# Exploring an antibody interface with an ABM domain-containing protein

The starting design is an antibody Fv whose heavy and light loops rest against a largely helical face of its target, an ABM domain-containing protein.

Starting design: VH: DVKLQESGGGSVKLGGSLKLSCVVSGFDFDGTQMSWVRQTPEKRLELVAVINDIVNKEYYPDNVKGRFTISRDNAENTLYLQMSSLKSEDTALYYCARGKPGLTRLDYWGQGTSVTVSS VL: DIQLTQSPASLAVSLGQRATISCRASQSVYKYGEDLLHWYQHKPGQPPKLLIKYASRLESGVPARFSGSGSGTDFTLNIHPVEEEDTATYYCQHSDFLYSTFGGGTKLEIK

Target: MYARVSTIQGPTDRMDEGIDTMRENILPAVKQIDGFKGVLNLIDRQTGKGLVVTLWETEEALKTSEEQANQLRRQAAESIGATSEPTVERYEVAMYEVEAPITV

Backbone model:
Amino acid sequence: MYARVSTIQGPTDRMDEGIDTMRENILPAVKQIDGFKGVLNLIDRQTGKGLVVTLWETEEALKTSEEQANQLRRQAAESIGATSEPTVERYEVAMYEVEAPITV
Amino acid sequence: DVKLQESGGGSVKLGGSLKLSCVVSGFDFDGTQMSWVRQTPEKRLELVAVINDIVNKEYYPDNVKGRFTISRDNAENTLYLQMSSLKSEDTALYYCARGKPGLTRLDYWGQGTSVTVSS
Amino acid sequence: DIQLTQSPASLAVSLGQRATISCRASQSVYKYGEDLLHWYQHKPGQPPKLLIKYASRLESGVPARFSGSGSGTDFTLNIHPVEEEDTATYYCQHSDFLYSTFGGGTKLEIK
């Protein structure tokens, strides 16, 4: 399992708009891409920093989804008025453990 | 300013074909989800087609599936609806609409173009 | 498919009073952490206008006299106080990825 970690910096007073963008644009679309396994959206309301972690079944799925992810990331950054270029990192997932149910 | 302008409506006979256009401006059209919605003479709103080219998906309700085709030209900022095998039930005012979110919530609508299907 | 039933089909409300419009879904519209139900205003000769998203969130530029409530399957649009310019047909909409349905509409008149 592989992960793409996107870091987006935006204004602290527009964090809820970022959450809405994730819900409206990112999540429904990314779920349609072959090999998608999950998403985690982390935010720091004090700094305006957000992290979006997408999970992919294989390294091939991570690579083939890159162009689509880039377009979705640009839309997210534009809609919240991102203050710097988003950064993107790629990882192999060494461990995955969650306790159910989780509601945010 | 977000602007959506439909054209190409008119009168057409049963079984005929018609191609609608929608020219857009004031936003980044490339990758934006777009929809066609129609208002029937009974004043009901019906989704007709949706296109999301980020994930290369289109949607049609059963009553137009196989007869209507949504497409887009990103270089010309233009959305299309190709209609064929037209029926009397297709008589409506056709709106082009922007679905800024991928959930087909429509935040901007054009003025509409009228289609009349006659026997 | 999710069917939306609006009631009443029409209503007449005195200026300054409260208008209440109901929308009932055939099954829950809760998904992705929100109720995916929106309200539109359609005035004759104009395109439809988004008023409320996610059951209760006002769209930018919409007067505070409009409010939405409800969850799951039962939703309400309230207009208080009703103003002359509120004469229109109001539609609820359920949305999902590449999919939406509309309620049958409610015509509001000021008497």

All structures and binding outcomes here are a model's predictions about the interface, with nothing measured. Numbering is sequential along each chain, and residues not marked heavy or light belong to the target.

Heavy I54 lies against Q68, Q71 and L72, while light F97 covers P28, A29 and Q32. At a charged patch, heavy R105 forms a salt bridge with E24, light R57 with D20, and light E34 with R23.

## Heavy I54H

Can histidine stand in for isoleucine in CDR-H2? This design ranks worse than the start and is dropped. Isoleucine nestles against Q68, Q71 and L72 and has a backbone hydrogen bond with Q68. A polar ring may suit that surface less well, but the variant cannot be placed reliably enough to tell.

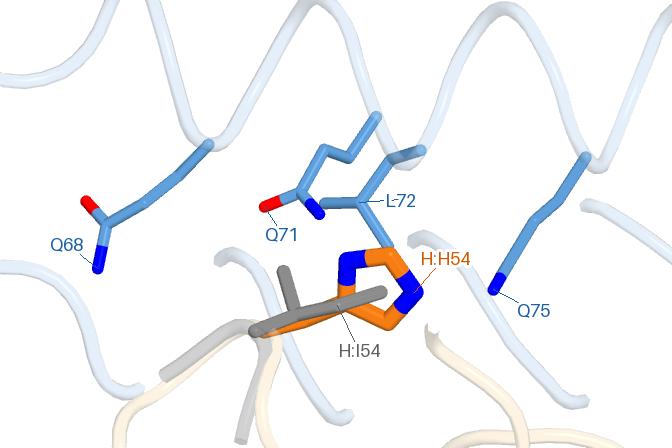
Heavy I54H is overlaid on the earlier pose near Q68, Q71 and L72, with the old side chain gray, the new one orange and target residues blue. Here and below, any dashes link polar atoms that lie close in one sampled model; the text goes by what most predictions agree on, which may be fewer bonds.

## Heavy G31Y

What happens when a CDR-H1 glycine becomes tyrosine? Computed binding goes up, and the mutation is kept. The backbone hydrogen bond to Q75 survives, and the ring adds packing against Q71, probably filling unused space. Other contacts shift too: heavy K100 gains a salt bridge with E24, while light E34 loses its bridge to R23.

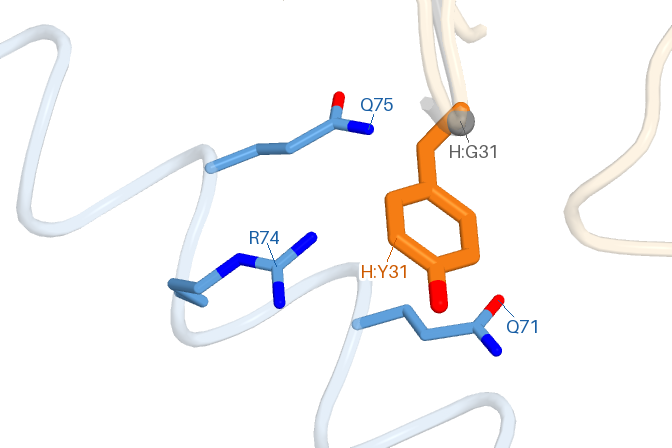
Heavy G31Y is shown beside Q71, R74 and Q75.

## Light F97L

Will leucine do in place of phenylalanine in CDR-L3? It is predicted to impair binding severely, so phenylalanine stays. The ring lies over P28, A29 and Q32, whereas the leucine variant has no dependable pose. Hydrophobic character alone seems insufficient here.

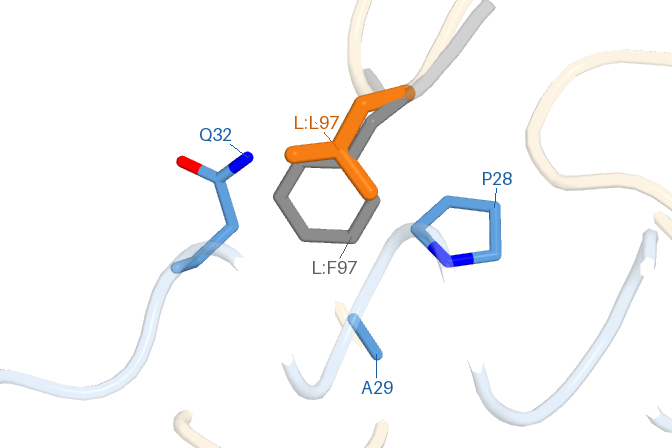
Light F97L is overlaid on the earlier pose near P28, A29 and Q32.

## Light E34A

How does trimming a CDR-L1 glutamate to alanine fare? It ranks better and joins the best design so far. Both residues rest against R23, and the glutamate has already lost its salt bridge. Light L36 now also meets R23, and light Y54 meets D20, suggesting that the smaller residue lets its neighbors settle closer.

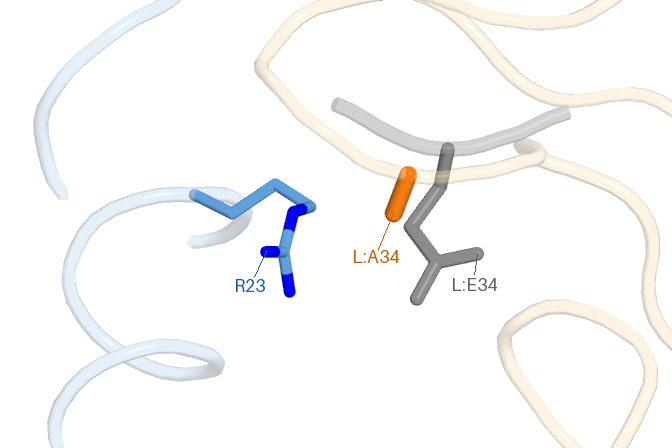
Light E34A appears next to R23.

## Heavy P101L

What if the CDR-H3 proline becomes leucine? Computed binding goes down sharply, and proline is retained. It sits against N25 and L72, and its ring may also hold the loop in shape. The variant's placement is too uncertain to confirm either explanation.

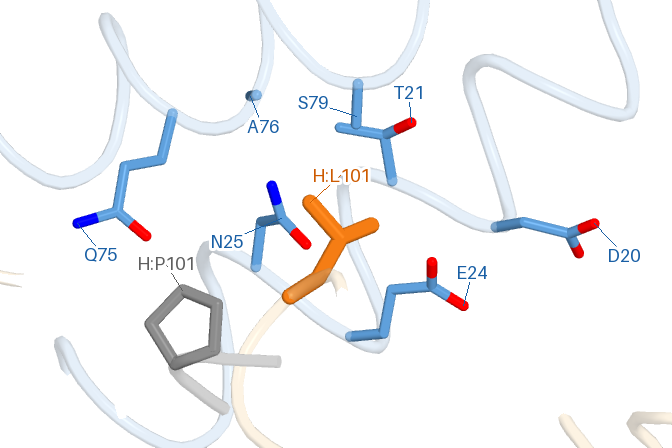
Heavy P101L is overlaid on the earlier pose among T21, E24, N25 and S79.

## Heavy L103G

What comes of removing a side chain farther along CDR-H3? The mutation is predicted to boost binding and is carried forward. Leucine contacts R23, E24 and P28, with a backbone hydrogen bond to E24, while glycine only grazes E24.

The benefit may come from a more adaptable loop. Heavy P101 now meets T21, heavy R105 lies against E24, and light Y32 hydrogen-bonds to K31, although heavy K100 loses its bridge to E24.

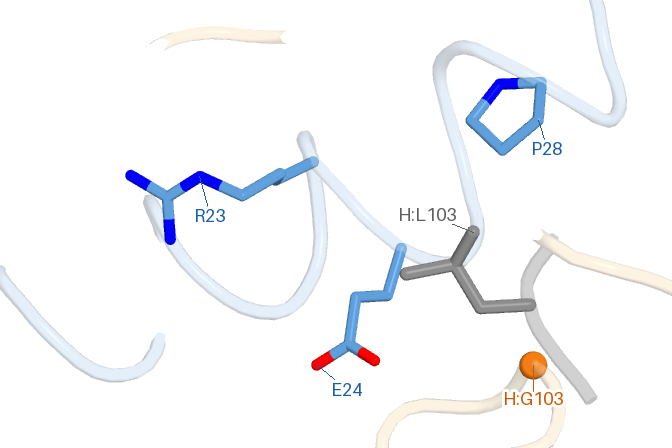
Heavy L103G is shown with R23, E24 and P28.

## Light Y32E

How does glutamate compare with tyrosine at this CDR-L1 position? It ranks worse, so tyrosine remains. Contacts with R23 and L27 persist, and the hydrogen bond to K31 becomes a salt bridge. That charge pair may not repay the loss of aromatic surface and the cost of stripping water from a carboxylate.

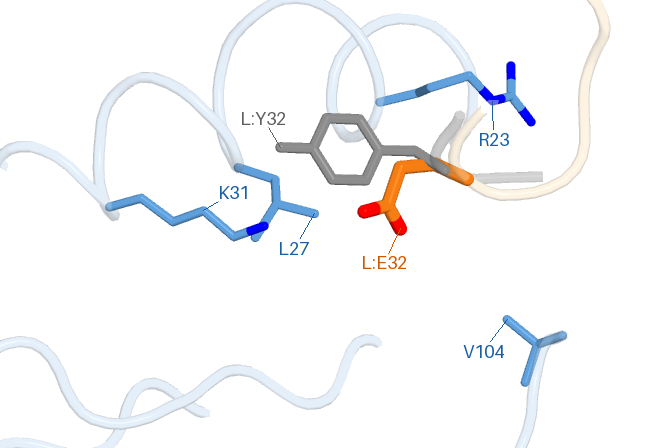
Light Y32E appears beside R23, L27 and K31.

## Light F97H

Could histidine take over from the CDR-L3 phenylalanine? The swap is predicted to diminish binding and is set aside. Phenylalanine covers P28 and A29, but the smaller, more polar ring reaches only P28, plausibly leaving this nonpolar patch less buried.

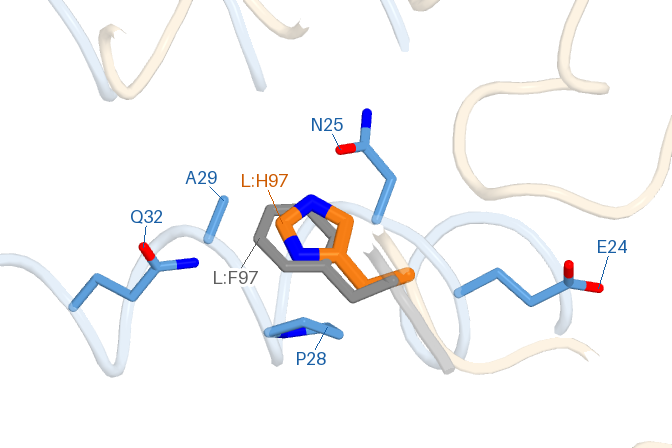
Light F97H is shown near N25, P28 and A29.

## Heavy D28W / light L36V

What about tryptophan in CDR-H1 together with valine in CDR-L1? The pair is predicted to be harmful, and neither is kept. Tryptophan leans on R74, which aspartate only brushes, but the shorter valine largely gives up leucine's contact with R23. Either mutation, or both, could be responsible.

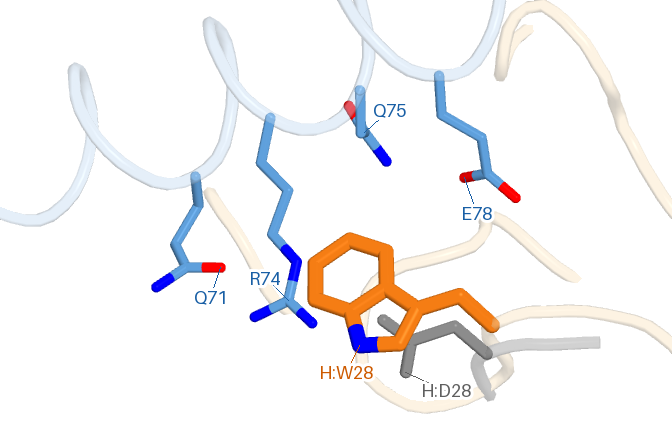
Heavy D28W appears with Q71, R74, Q75 and E78.

## Heavy V55I / heavy D107E

Does it matter if a CDR-H2 residue and a CDR-H3 residue each gain a carbon? Together they are predicted to improve binding, and both are adopted. Isoleucine keeps valine's contact with A29 but not Q32, and neither acid at heavy 107 touches the target consistently.

Elsewhere, heavy K100 gains a salt bridge with E17 and light F97 reaches N25. The benefit may be indirect and cannot be assigned to either mutation alone.

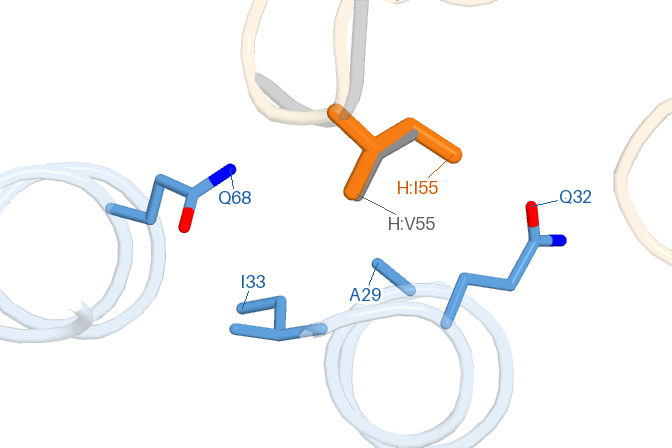
Heavy V55I is shown among A29, Q32, I33 and Q68.

## Light A34E

What if the original CDR-L1 glutamate returns? Computed binding is about level with the best design so far, which keeps its alanine. Both residues touch R23, though light L36 loses that contact. Alanine's earlier advantage apparently depends on the surrounding sequence.

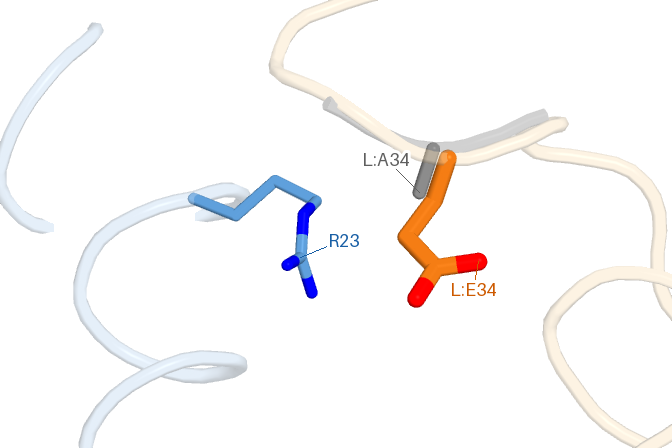
Light A34E appears beside R23.

## Heavy Y31W

Does a larger ring in CDR-H1 make a difference? It is predicted to be harmless but no real help, so tyrosine stays. Tryptophan preserves the Q71 and Q75 contacts and adds a hydrogen bond to Q71, while heavy P101 gains one to N25. Losing the bridge between heavy K100 and E17 may offset these gains.

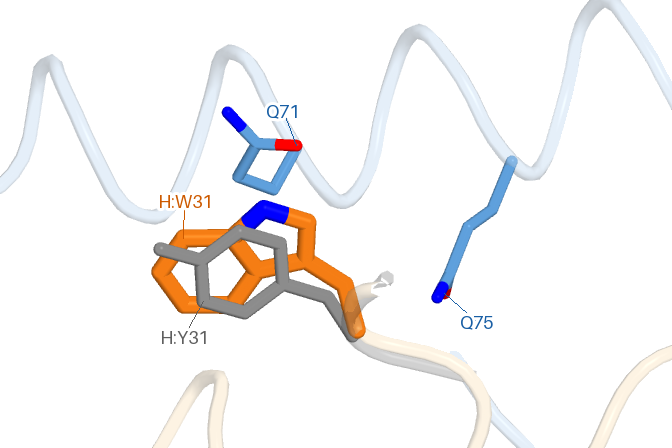
Heavy Y31W is shown with Q71 and Q75.

## Light A34Y

How does tyrosine fare in place of the CDR-L1 alanine? It ranks worse and is discarded. It touches R23 and adds a hydrogen bond to D20, but light L36 leaves R23, and the hydrogen bonds from light Y32 to K31 and light S95 to E24 disappear. The bulky ring probably displaces its neighbors.

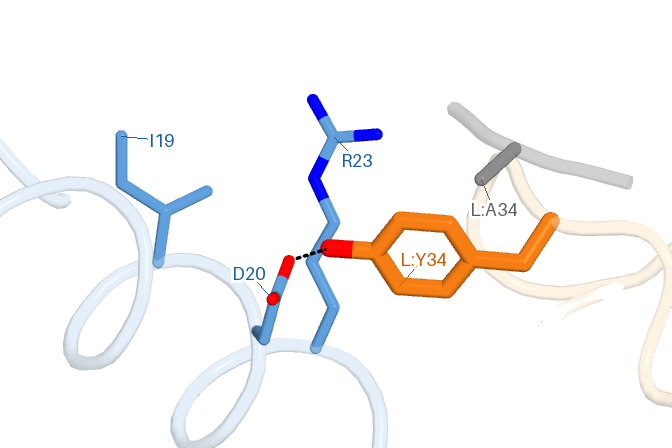
Light A34Y appears near I19, D20 and R23.

## Heavy I55Y

What does tyrosine do at this CDR-H2 position? It ranks far worse, leaving isoleucine in place. The ring reaches beyond A29 to I33, Q68 and L72, yet heavy R105 loses its packing against E24, and light Y32 and light S95 lose hydrogen bonds to K31 and E24. Extra bulk here may tilt the whole antibody.

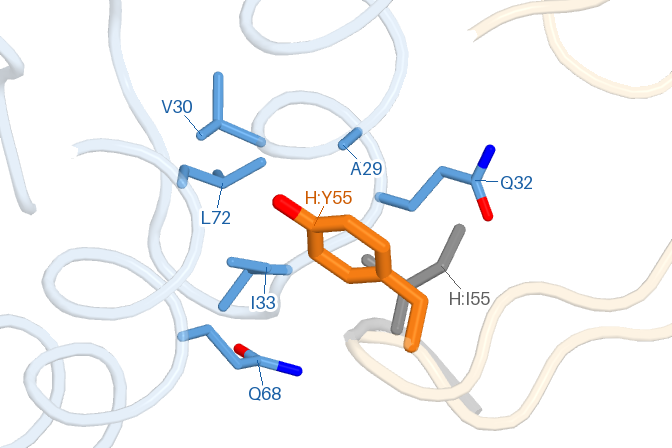
Heavy I55Y is shown among A29, I33, Q68 and L72.

## Light S95Y

What follows when a CDR-L3 serine becomes tyrosine? Computed binding hardly moves, and serine is kept. Its hydrogen bond to E24 gives way to a glancing contact, and light Y54 also lets go of E24. New backbone hydrogen bonds, linking heavy G102 with N25 and heavy T104 with E24, may compensate.

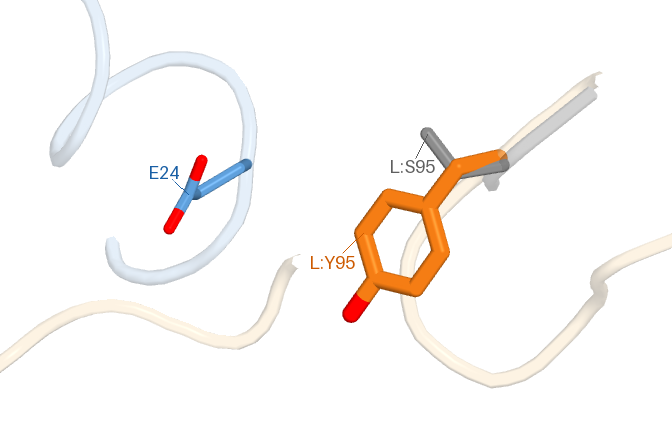
Light S95Y appears next to E24.

## Heavy T32S

Does this CDR-H1 threonine need its methyl group? The serine design ranks about the same and is not adopted. Either residue merely skims Q75, so the methyl probably contributes little.

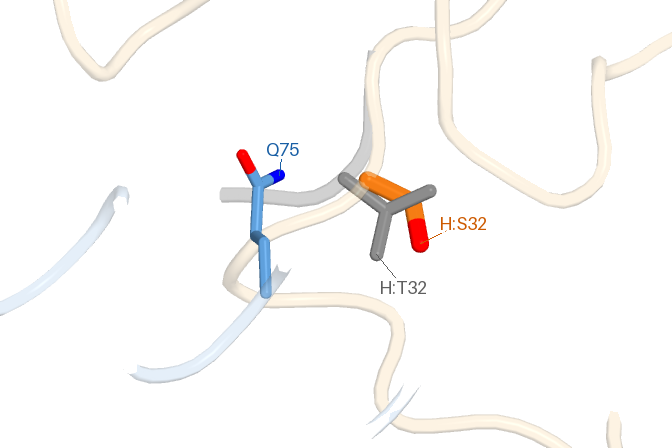
Heavy T32S is shown beside Q75.

## Light F97A

What if the CDR-L3 phenylalanine shrinks to alanine? The mutation is predicted to diminish binding greatly and is dropped. Phenylalanine now spans N25, P28 and A29, while alanine touches only P28. Together with the leucine and histidine results, this suggests a need for a broad, nonpolar ring.

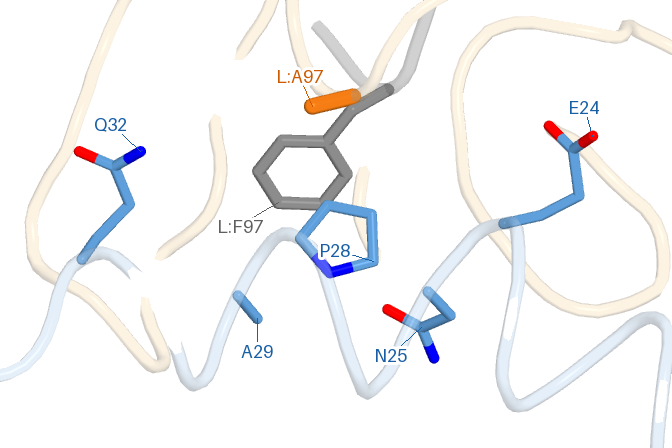
Light F97A appears with N25, P28 and A29.

## Heavy G31Y/V55I/L103G/D107E and light E34A

The best design overall carries these mutations. It ranks far better than the start, and its interface is predicted with confidence.

Final design: VH: DVKLQESGGGSVKLGGSLKLSCVVSGFDFDYTQMSWVRQTPEKRLELVAVINDIINKEYYPDNVKGRFTISRDNAENTLYLQMSSLKSEDTALYYCARGKPGGTRLEYWGQGTSVTVSS VL: DIQLTQSPASLAVSLGQRATISCRASQSVYKYGADLLHWYQHKPGQPPKLLIKYASRLESGVPARFSGSGSGTDFTLNIHPVEEEDTATYYCQHSDFLYSTFGGGTKLEIK

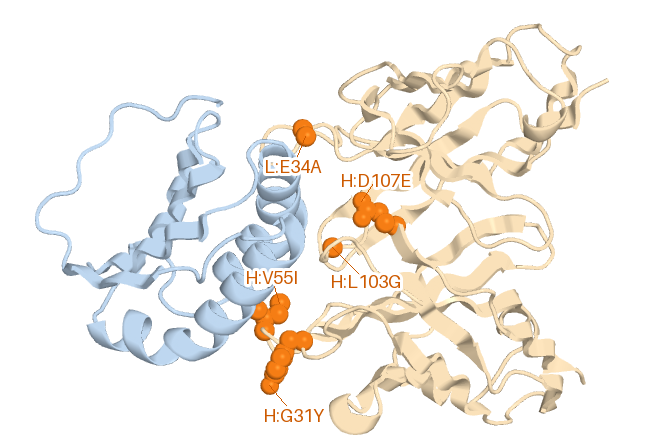
The final complex shows the target in pale blue and the binder in pale orange, with side chains that differ from the start as orange spheres.

The predictions favor phenylalanine at light 97 over P28 and A29, isoleucine at heavy 54 against Q68, Q71 and L72, and proline at heavy 101 near T21 and S79. They also favor tyrosine at light 32 along R23, L27 and K31, and tyrosine or tryptophan at heavy 31 against Q71. In the model, heavy K100, heavy R105, light K53 and light R57 supply positive charge to the acidic stretch of E17, D20 and E24, though no mutation tests them directly.

Between these anchors, the predictions prefer restraint: glycine at heavy 103, a modest aliphatic residue at heavy 55, and alanine at light 34, where glutamate is also tolerated in the final sequence. They argue against giving up the phenylalanine or proline, and against tyrosine at heavy 55 or light 34, where local contacts appear to come at the expense of the wider interface.